# Mutating a nanobody against a gammaproteobacterial toxin

The target is a toxin from Gammaproteobacteria: MLEIKIRPLARKDLVEIWRYTAKTWGQPQADLYVTNISTQVSKLADNPTMGRSVDEIFTNCRLYPCGRHILLYQVAHQSLEIVRVLHQSMDVASQPLA

The starting nanobody, numbered sequentially rather than by an antibody scheme, is: QVQLVESGGGLVQAGGSLRLSCAASRRLSLNETVAWFRQAPGKEREFVAKILSWIDATTYGDSVKGRFTISRDKGKNTVYLQMDSLKPEDTAVYYCAATARGYSSYSAEYYPYWGQGTQVTVSS

Structure prediction before any mutation:
């Protein structure tokens, strides 16, 4: 299992997802939704090739769908790094990665 | 396995403040939640606050909303409970607990790891 790392923008994405979900459907639903995302991240750390390669858009990046969102991640020698967590309707190519 | 140690309890006058600390023996994983519970004499254990370590998402019991703040120190394995505007009704033993069973639990039965507790006494 690879070490999981979360980039600052990805953490901000997750906080905003939690806040939106909590405002719209309540805190228990927001907790559940974000916990389900963290479960999928753990599955990716166990099998990092499950996501689709998008190397043509961002070097060494993969995408994996998760609920209404997409996990953008990179696989390093010893780690899985979550770069962004984007809504499925977003244009991935136009998003900043830092 | 994680060991939890509470500190910061004591005697304080109503209207005062205390800050409790919960030191964990290791860094918490993404799925782990740390919670504070309290138990007053003759009463059942009551949920106080919880924080999901992954994103610092916080939830509070109704009786403490607006007065208590849960936080954590990312550089240390420590969770804090800042208790302001304390009332005699807040007198209890405060317990730190941790679980990997997901963030949604408000019930003590979902928490396999517990500290020994720290006494908070609020005098009128």
């Amino acid at each position: 299992m690879l070490e999981i790392k979360i980039r600052p923008l990805a953490r901000k994405d997750l906080v905003e997802i939690w806040r939106y979900t909590a405002k719209t459907w309540g805190q228990p639903q927001a907790d559940l939704y974000v916990t389900n995302i963290s479960t999928q991240v753990s599955k990716l750390a166990d099998n990092p090739t499950m996501g689709r390669s998008v190397d043509e858009i961002f070097t060494n990046c993969r995408l994996y769908p998760c609920g209404r969102h997409i996990l953008l991640y990179q696989v390093a020698h010893q780690s899985l790094e979550i770069v962004r967590v984007l809504h499925q309707s977003m244009d991935v190519a136009s998003q900043p990665l830092a | 396995q994680v060991q939890l140690v509470e500190s910061g309890g004591g005697l304080v006058q109503a209207g005062g403040s205390l800050r409790l600390s919960c030191a964990a023996s290791r860094r918490l994983s993404l799925n782990e939640t740390v919670a504070w519970f309290r138990q007053a004499p003759g009463k059942e254990r009551e949920f106080v606050a919880k924080i999901l370590s992954w994103i610092d998402a916080t939830t509070y019991g109704d009786s403490v909303k607006g007065r208590f703040t849960i936080s954590r120190d990312k550089g240390k394995n420590t969770v804090y409970l800042q208790m302001d505007s304390l009332k005699p009704e807040d007198t209890a033993v405060y317990y730190c607990a941790a679980t990997a069973r997901g963030y949604s639990s408000y019930s003590a039965e979902y928490y396999p790891y517990w500290g020994q507790g720290t006494q908070v006494t609020v005098s009128s």

All structures and changes in binding described here are computational predictions, not experimental observations.

## W54F/A57L

What happens when, in the binder's CDR2 loop, Trp54 shrinks to phenylalanine and Ala57 grows to leucine?

Result: The modelled interaction gets stronger, and both mutations are carried forward. The starting design has no reliable placement on the target, but this mutant does. Phe54 nestles among target residues Ile6, Leu14, Val34, Ile37, Ser38 and Val41, while Leu57 rests against target Trp18. Both pair a hydrophobic side chain with mostly nonpolar surface, though neither can take sole credit.

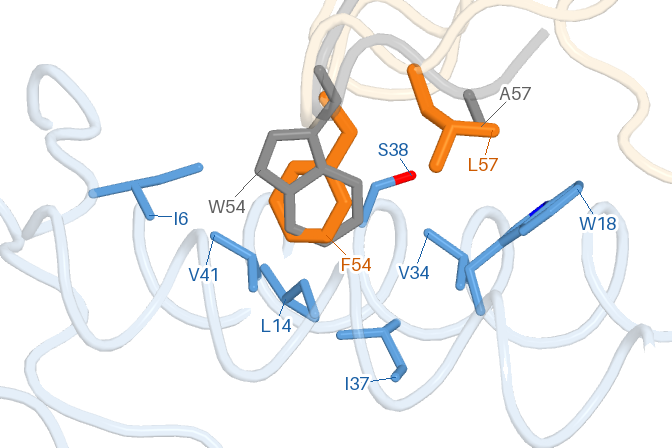
W54F/A57L, with old side chains gray, new ones orange, and target residues including Leu14, Trp18 and Val41 blue. Each close-up shows one of several predicted models, with close polar atoms joined by dashes; the text counts only contacts that most of the models share.

## I55Y

Can an aromatic tyrosine stand in for the binder's Ile55 in CDR2?

Result: The mutant scores level with the best design so far, so Ile55 stays. Tyr55 keeps the backbone hydrogen bond to target Arg11 and the packing against target Leu14 and Val15. It adds a hydrogen bond to the Leu14 backbone, but both it and binder Phe54 lose target Val34. Gains and losses may cancel.

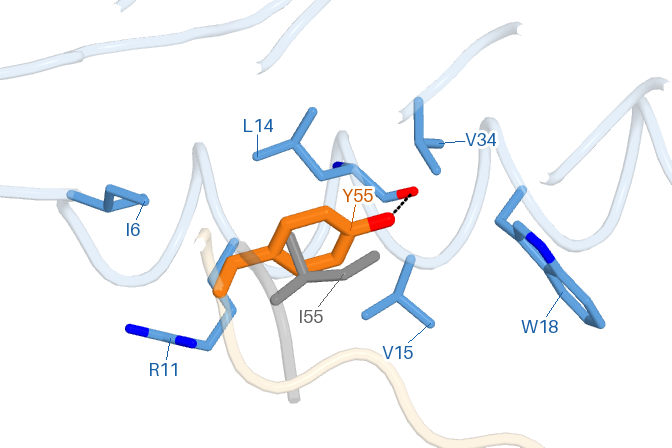
I55Y beside target Arg11, Leu14, Val15 and Val34.

## S105N

Does it matter if the binder's Ser105, in CDR3, becomes asparagine?

Result: The modelled interaction is essentially unchanged, and serine is retained. Ser105 only grazes target Asp31, and Asn105 finds no lasting partner, so little seems at stake here in this design.

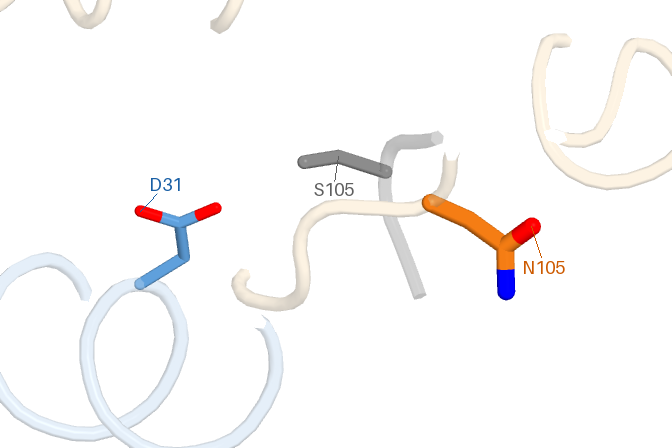
S105N near target Asp31.

## L30M/F54N

How does the binder fare with methionine for Leu30 in CDR1 and asparagine for Phe54?

Result: It scores far below the best design so far and is discarded. Leu30 lay against target Ile4 and Phe54 filled the hydrophobic patch, whereas the mutant cannot be placed with confidence. A small polar amide is probably a poor substitute for the ring, although L30M may contribute.

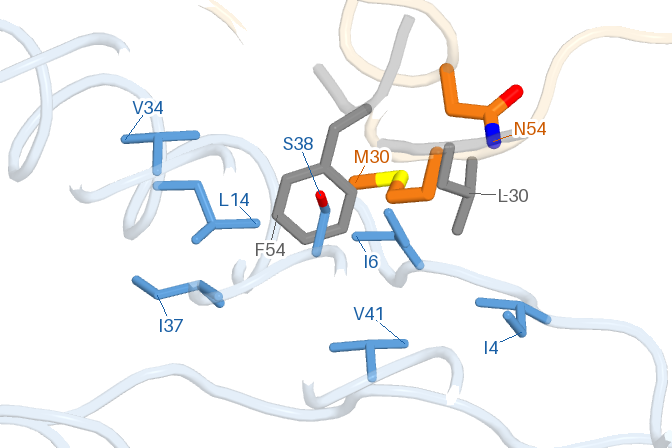
L30M/F54N laid onto the earlier design's pose, with target residues including Ile4, Ile6 and Val41.

## I55V/T59L

What follows from trimming the binder's Ile55 to valine and changing Thr59, also in CDR2, to leucine?

Result: The modelled interaction gets much weaker, and neither mutation is kept. Ile55 touched target Leu14, Val15 and Val34, and Thr59 touched target Trp18, but now no dependable pose emerges. Valine may fill too little space, or leucine may crowd Trp18; the pair cannot tell us which.

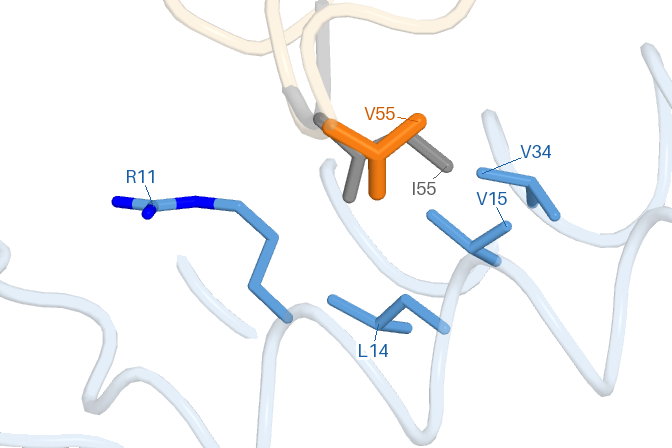
I55V with target Arg11, Leu14, Val15 and Val34.

## F54T

What if the binder's Phe54 alone changes, to threonine?

Result: This mutant falls far below the best design so far, and Phe54 stays. The ring's broad contact with the target gives way to an uncertain placement. This isolates the importance of position 54, where threonine is probably too short and polar for the patch.

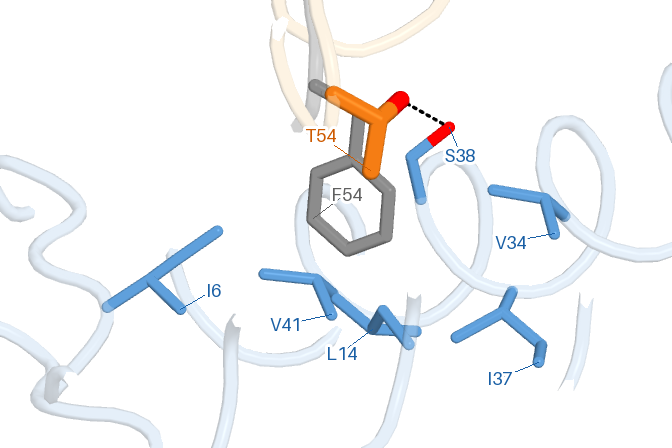
F54T among target Ile6, Leu14, Val34, Ile37, Ser38 and Val41.

## S104D

What does a negative charge do in CDR3, with aspartate replacing the binder's Ser104?

Result: The mutant scores above the best design so far and replaces it. Ser104 had no stable target contact, and Asp104 merely brushes target Pro28. Nearby, binder Gly102 gains a backbone-to-backbone hydrogen bond with target Leu32, so the benefit may come from how the loop sits.

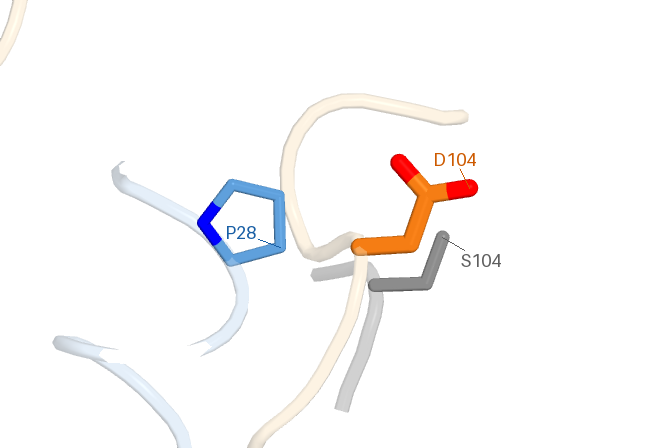
S104D near target Pro28.

## L57M/G102N

How do methionine for the binder's Leu57 and asparagine for its CDR3 Gly102 work together?

Result: The modelled interaction holds about steady, and the pair is not adopted. Met57 covers target Val15 and Trp18 just as leucine did. Asn102 trades glycine's backbone bond to target Leu32 for packing against target Asp31 and Thr35 and a hydrogen bond to Thr35. New contacts need not bring a net gain.

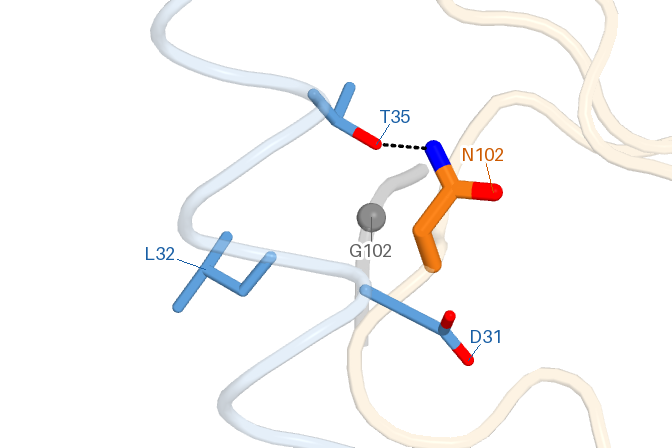
G102N with target Asp31, Leu32 and Thr35.

## L28F/L30I

In the binder's CDR1, what comes of turning Leu28 into phenylalanine and Leu30 into isoleucine?

Result: The modelled interaction strengthens, and both mutations are kept. Position 28 has no persistent target contact either way. Ile30 retains leucine's contact with target Ile4 and also reaches target Ser38 and Val41. Its different branching plausibly fits better between strand and helix, but an indirect effect of Phe28 remains possible.

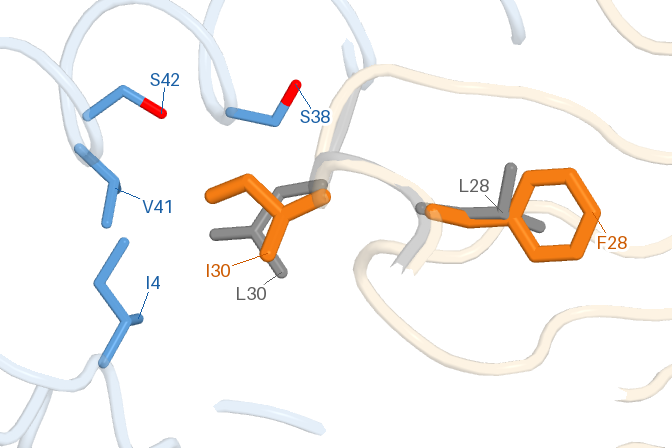
L28F/L30I with target Ile4, Ser38, Val41 and Ser42.

## I55L/L57Y

What if the binder's Ile55 becomes leucine while Leu57 becomes tyrosine?

Result: The mutant scores far below the best design so far and is dropped. The original pair covered target Leu14, Val15 and Trp18; the new pair yields no trustworthy pose. Altered branching at 55, extra bulk at 57, or both may spoil the fit against this helix.

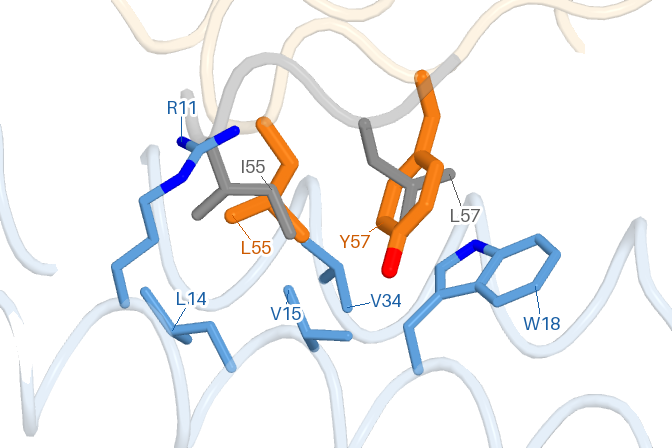
I55L/L57Y with target residues including Leu14, Val15 and Trp18.

## F54V/I55V

How does the binder respond to valine in place of both Phe54 and Ile55?

Result: The modelled interaction becomes far weaker, so both originals stay. Val55 preserves isoleucine's contacts, but of the whole target patch around Phe54, Val54 reaches only Ser38. This suggests that position 54 needs size as well as hydrophobicity, though the mutations are not tested separately.

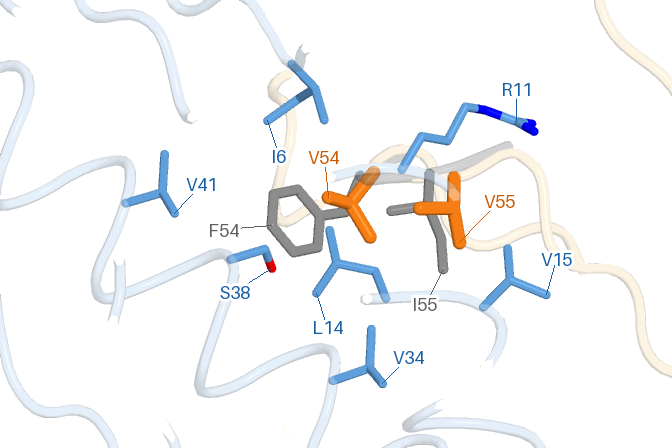
F54V/I55V with target residues including Ile6, Leu14, Val15 and Ser38.

## L52I/I55T

What is the effect of isoleucine for Leu52 and threonine for Ile55 in the binder's CDR2?

Result: The pair scores far below the best design so far and is rejected. Position 52 only skims the target either way. Thr55 still meets target Leu14 but loses Val15 and the backbone hydrogen bond to Arg11, making it the likelier cause. A new salt bridge from binder Arg27 to target Glu3 does not compensate.

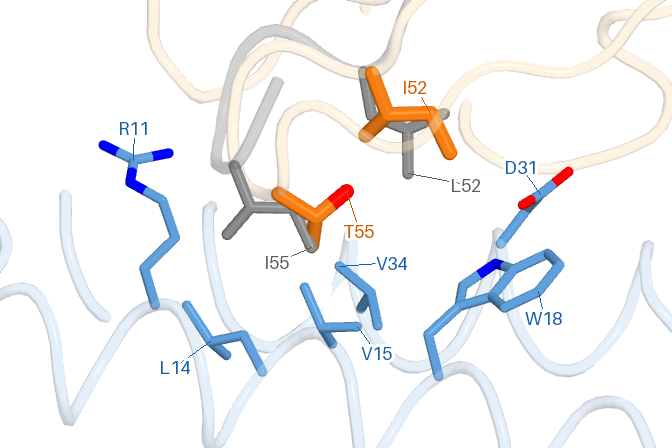
L52I/I55T with target residues including Arg11, Leu14, Val15 and Asp31.

## N31L

What happens when the binder's polar Asn31, in CDR1, becomes leucine?

Result: The modelled interaction weakens, and Asn31 remains. Asparagine lightly touched target Thr35, Ser38 and Thr39, whereas leucine presses against target Ser38 and Ser42. Meanwhile binder Ile30 loses Ser38 and Val41, so leucine may be displacing a more useful neighbour.

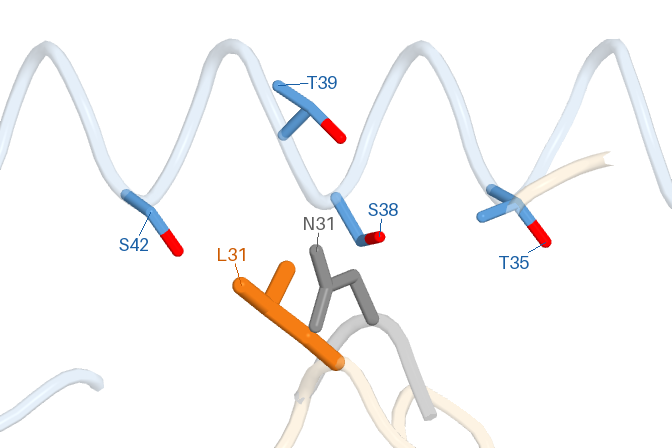
N31L with target Thr35, Ser38, Thr39 and Ser42.

## R101K

Does exchanging the binder's CDR3 Arg101 for lysine make a difference?

Result: The mutant scores about even with the best design so far, and arginine stays. Both side chains are positive and neither steadily engages the target, which fits the outcome.

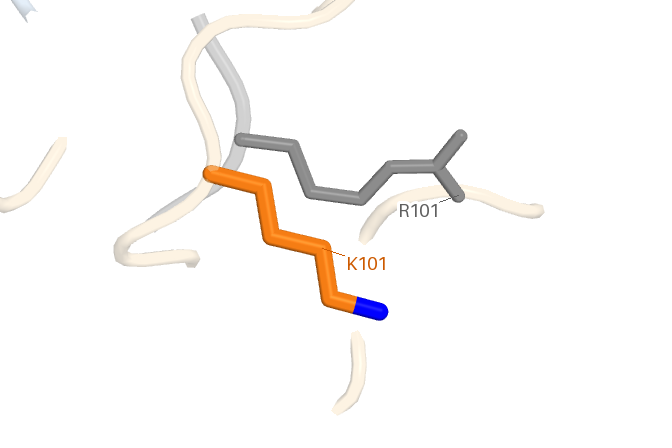
R101K, with no target residue close enough to draw.

## S53V

What about valine for the binder's Ser53, next to Phe54 in CDR2?

Result: The modelled interaction gets stronger, and Val53 is carried forward. Neither residue makes lasting contact with the target. However, binder Leu52 now leans on target Asp31, and binder Ile55 adds packing against target Arg11. Valine restricts the backbone more than serine does and may help position these neighbours.

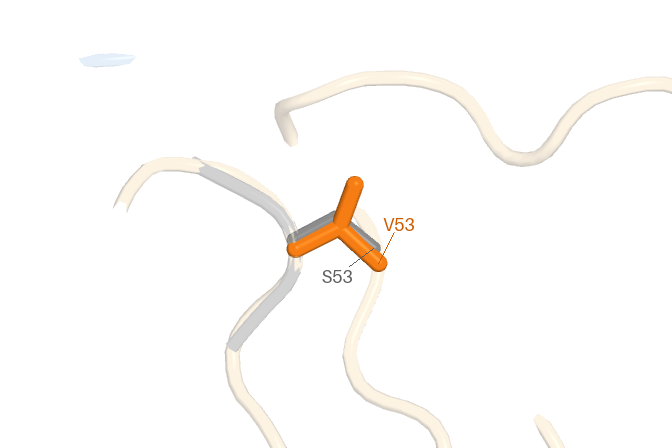
S53V, with no target residue near enough to be shown.

## G102D

How does another CDR3 aspartate fare, this time replacing the binder's Gly102?

Result: It scores below the best design so far, so glycine is kept. Gly102 makes only glancing contacts in that design, while Asp102 sits against target Leu32 and Thr35. Binder Ser105 loses its hydrogen bond to target Asp31, although binder Tyr106 gains one. A negative charge at this spot may be unwelcome beside nonpolar Leu32 and acidic Asp31.

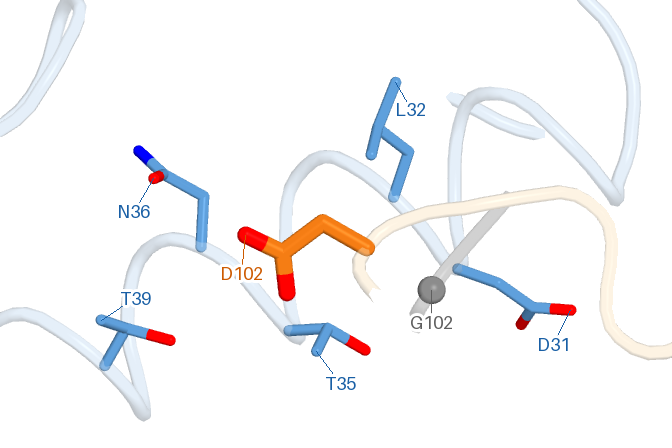
G102D with target residues including Asp31, Leu32 and Thr35.

## I55M

Can flexible, unbranched methionine do the job of the binder's Ile55?

Result: The modelled interaction is weaker, and the mutation is set aside. Met55 retains target Leu14, Val15 and the backbone bond to Arg11, but no longer packs against Arg11. It reaches target Val34 while binder Phe54 loses that contact, suggesting that it disturbs the ring without tyrosine's compensating hydrogen bond.

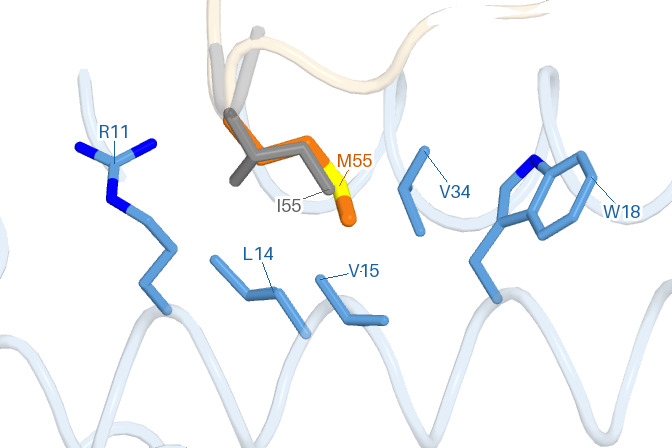
I55M with target Arg11, Leu14, Val15, Trp18 and Val34.

## I55S

What does small, polar serine do in place of the binder's Ile55?

Result: The mutant lands far below the best design so far, and isoleucine stays. Like threonine, serine keeps target Leu14 but gives up Val15 and Arg11. Hydrogen bonds appear elsewhere, including from binder Asn31 to target Ser38, yet apparently cannot replace the lost hydrophobic packing.

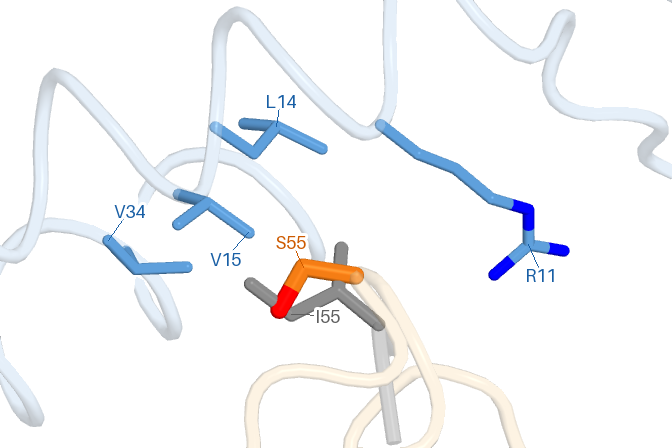
I55S with target Arg11, Leu14, Val15 and Val34.

## What this target wants from a binder

The overall best design carries L28F/L30I/S53V/W54F/A57L/S104D, scores far above the start, and has a confidently predicted interface.

Its sequence is: QVQLVESGGGLVQAGGSLRLSCAASRRFSINETVAWFRQAPGKEREFVAKILVFIDLTTYGDSVKGRFTISRDKGKNTVYLQMDSLKPEDTAVYYCAATARGYDSYSAEYYPYWGQGTQVTVSS

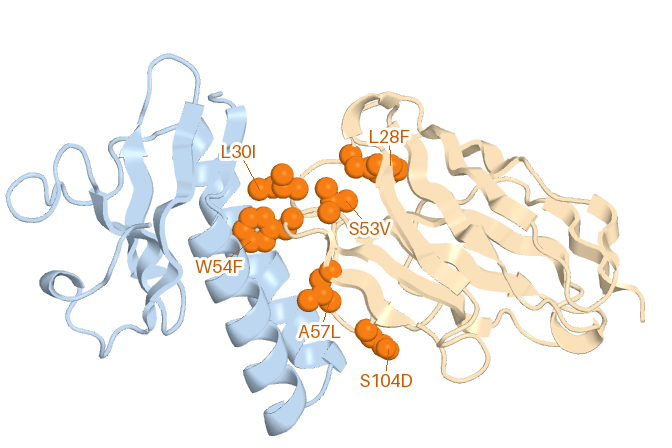
The final complex, with the target pale blue, the binder pale orange, and side chains that differ from the start as orange spheres.

The predictions favor a hydrophobic core built on the binder's CDR2. Phenylalanine at 54 spans the target patch of Ile6, Leu14, Val34, Ile37, Ser38 and Val41. Isoleucine at 55 packs against target Arg11, Leu14 and Val15 while its backbone bonds to Arg11; tyrosine is tolerated there, but methionine does less well. Leucine at 57 covers target Trp18, and isoleucine at 30 in CDR1 extends the core to target Ile4.

Around this core, the favored design meets target Asp31 with a salt bridge from binder Lys50, a hydrogen bond from Ser105 and packing from Leu52. Binder Tyr103 rests on target Leu32, and binder Tyr106 lies against target Gln27 and Pro28, hydrogen bonding to Gln27. The binder's Val53 and Asp104 appear to help indirectly.

The predictions argue against small or strongly polar side chains at binder positions 54 and 55, aspartate at 102, and leucine at 31. Extra contacts at the edge seem unable to repay the loss of close packing at the centre.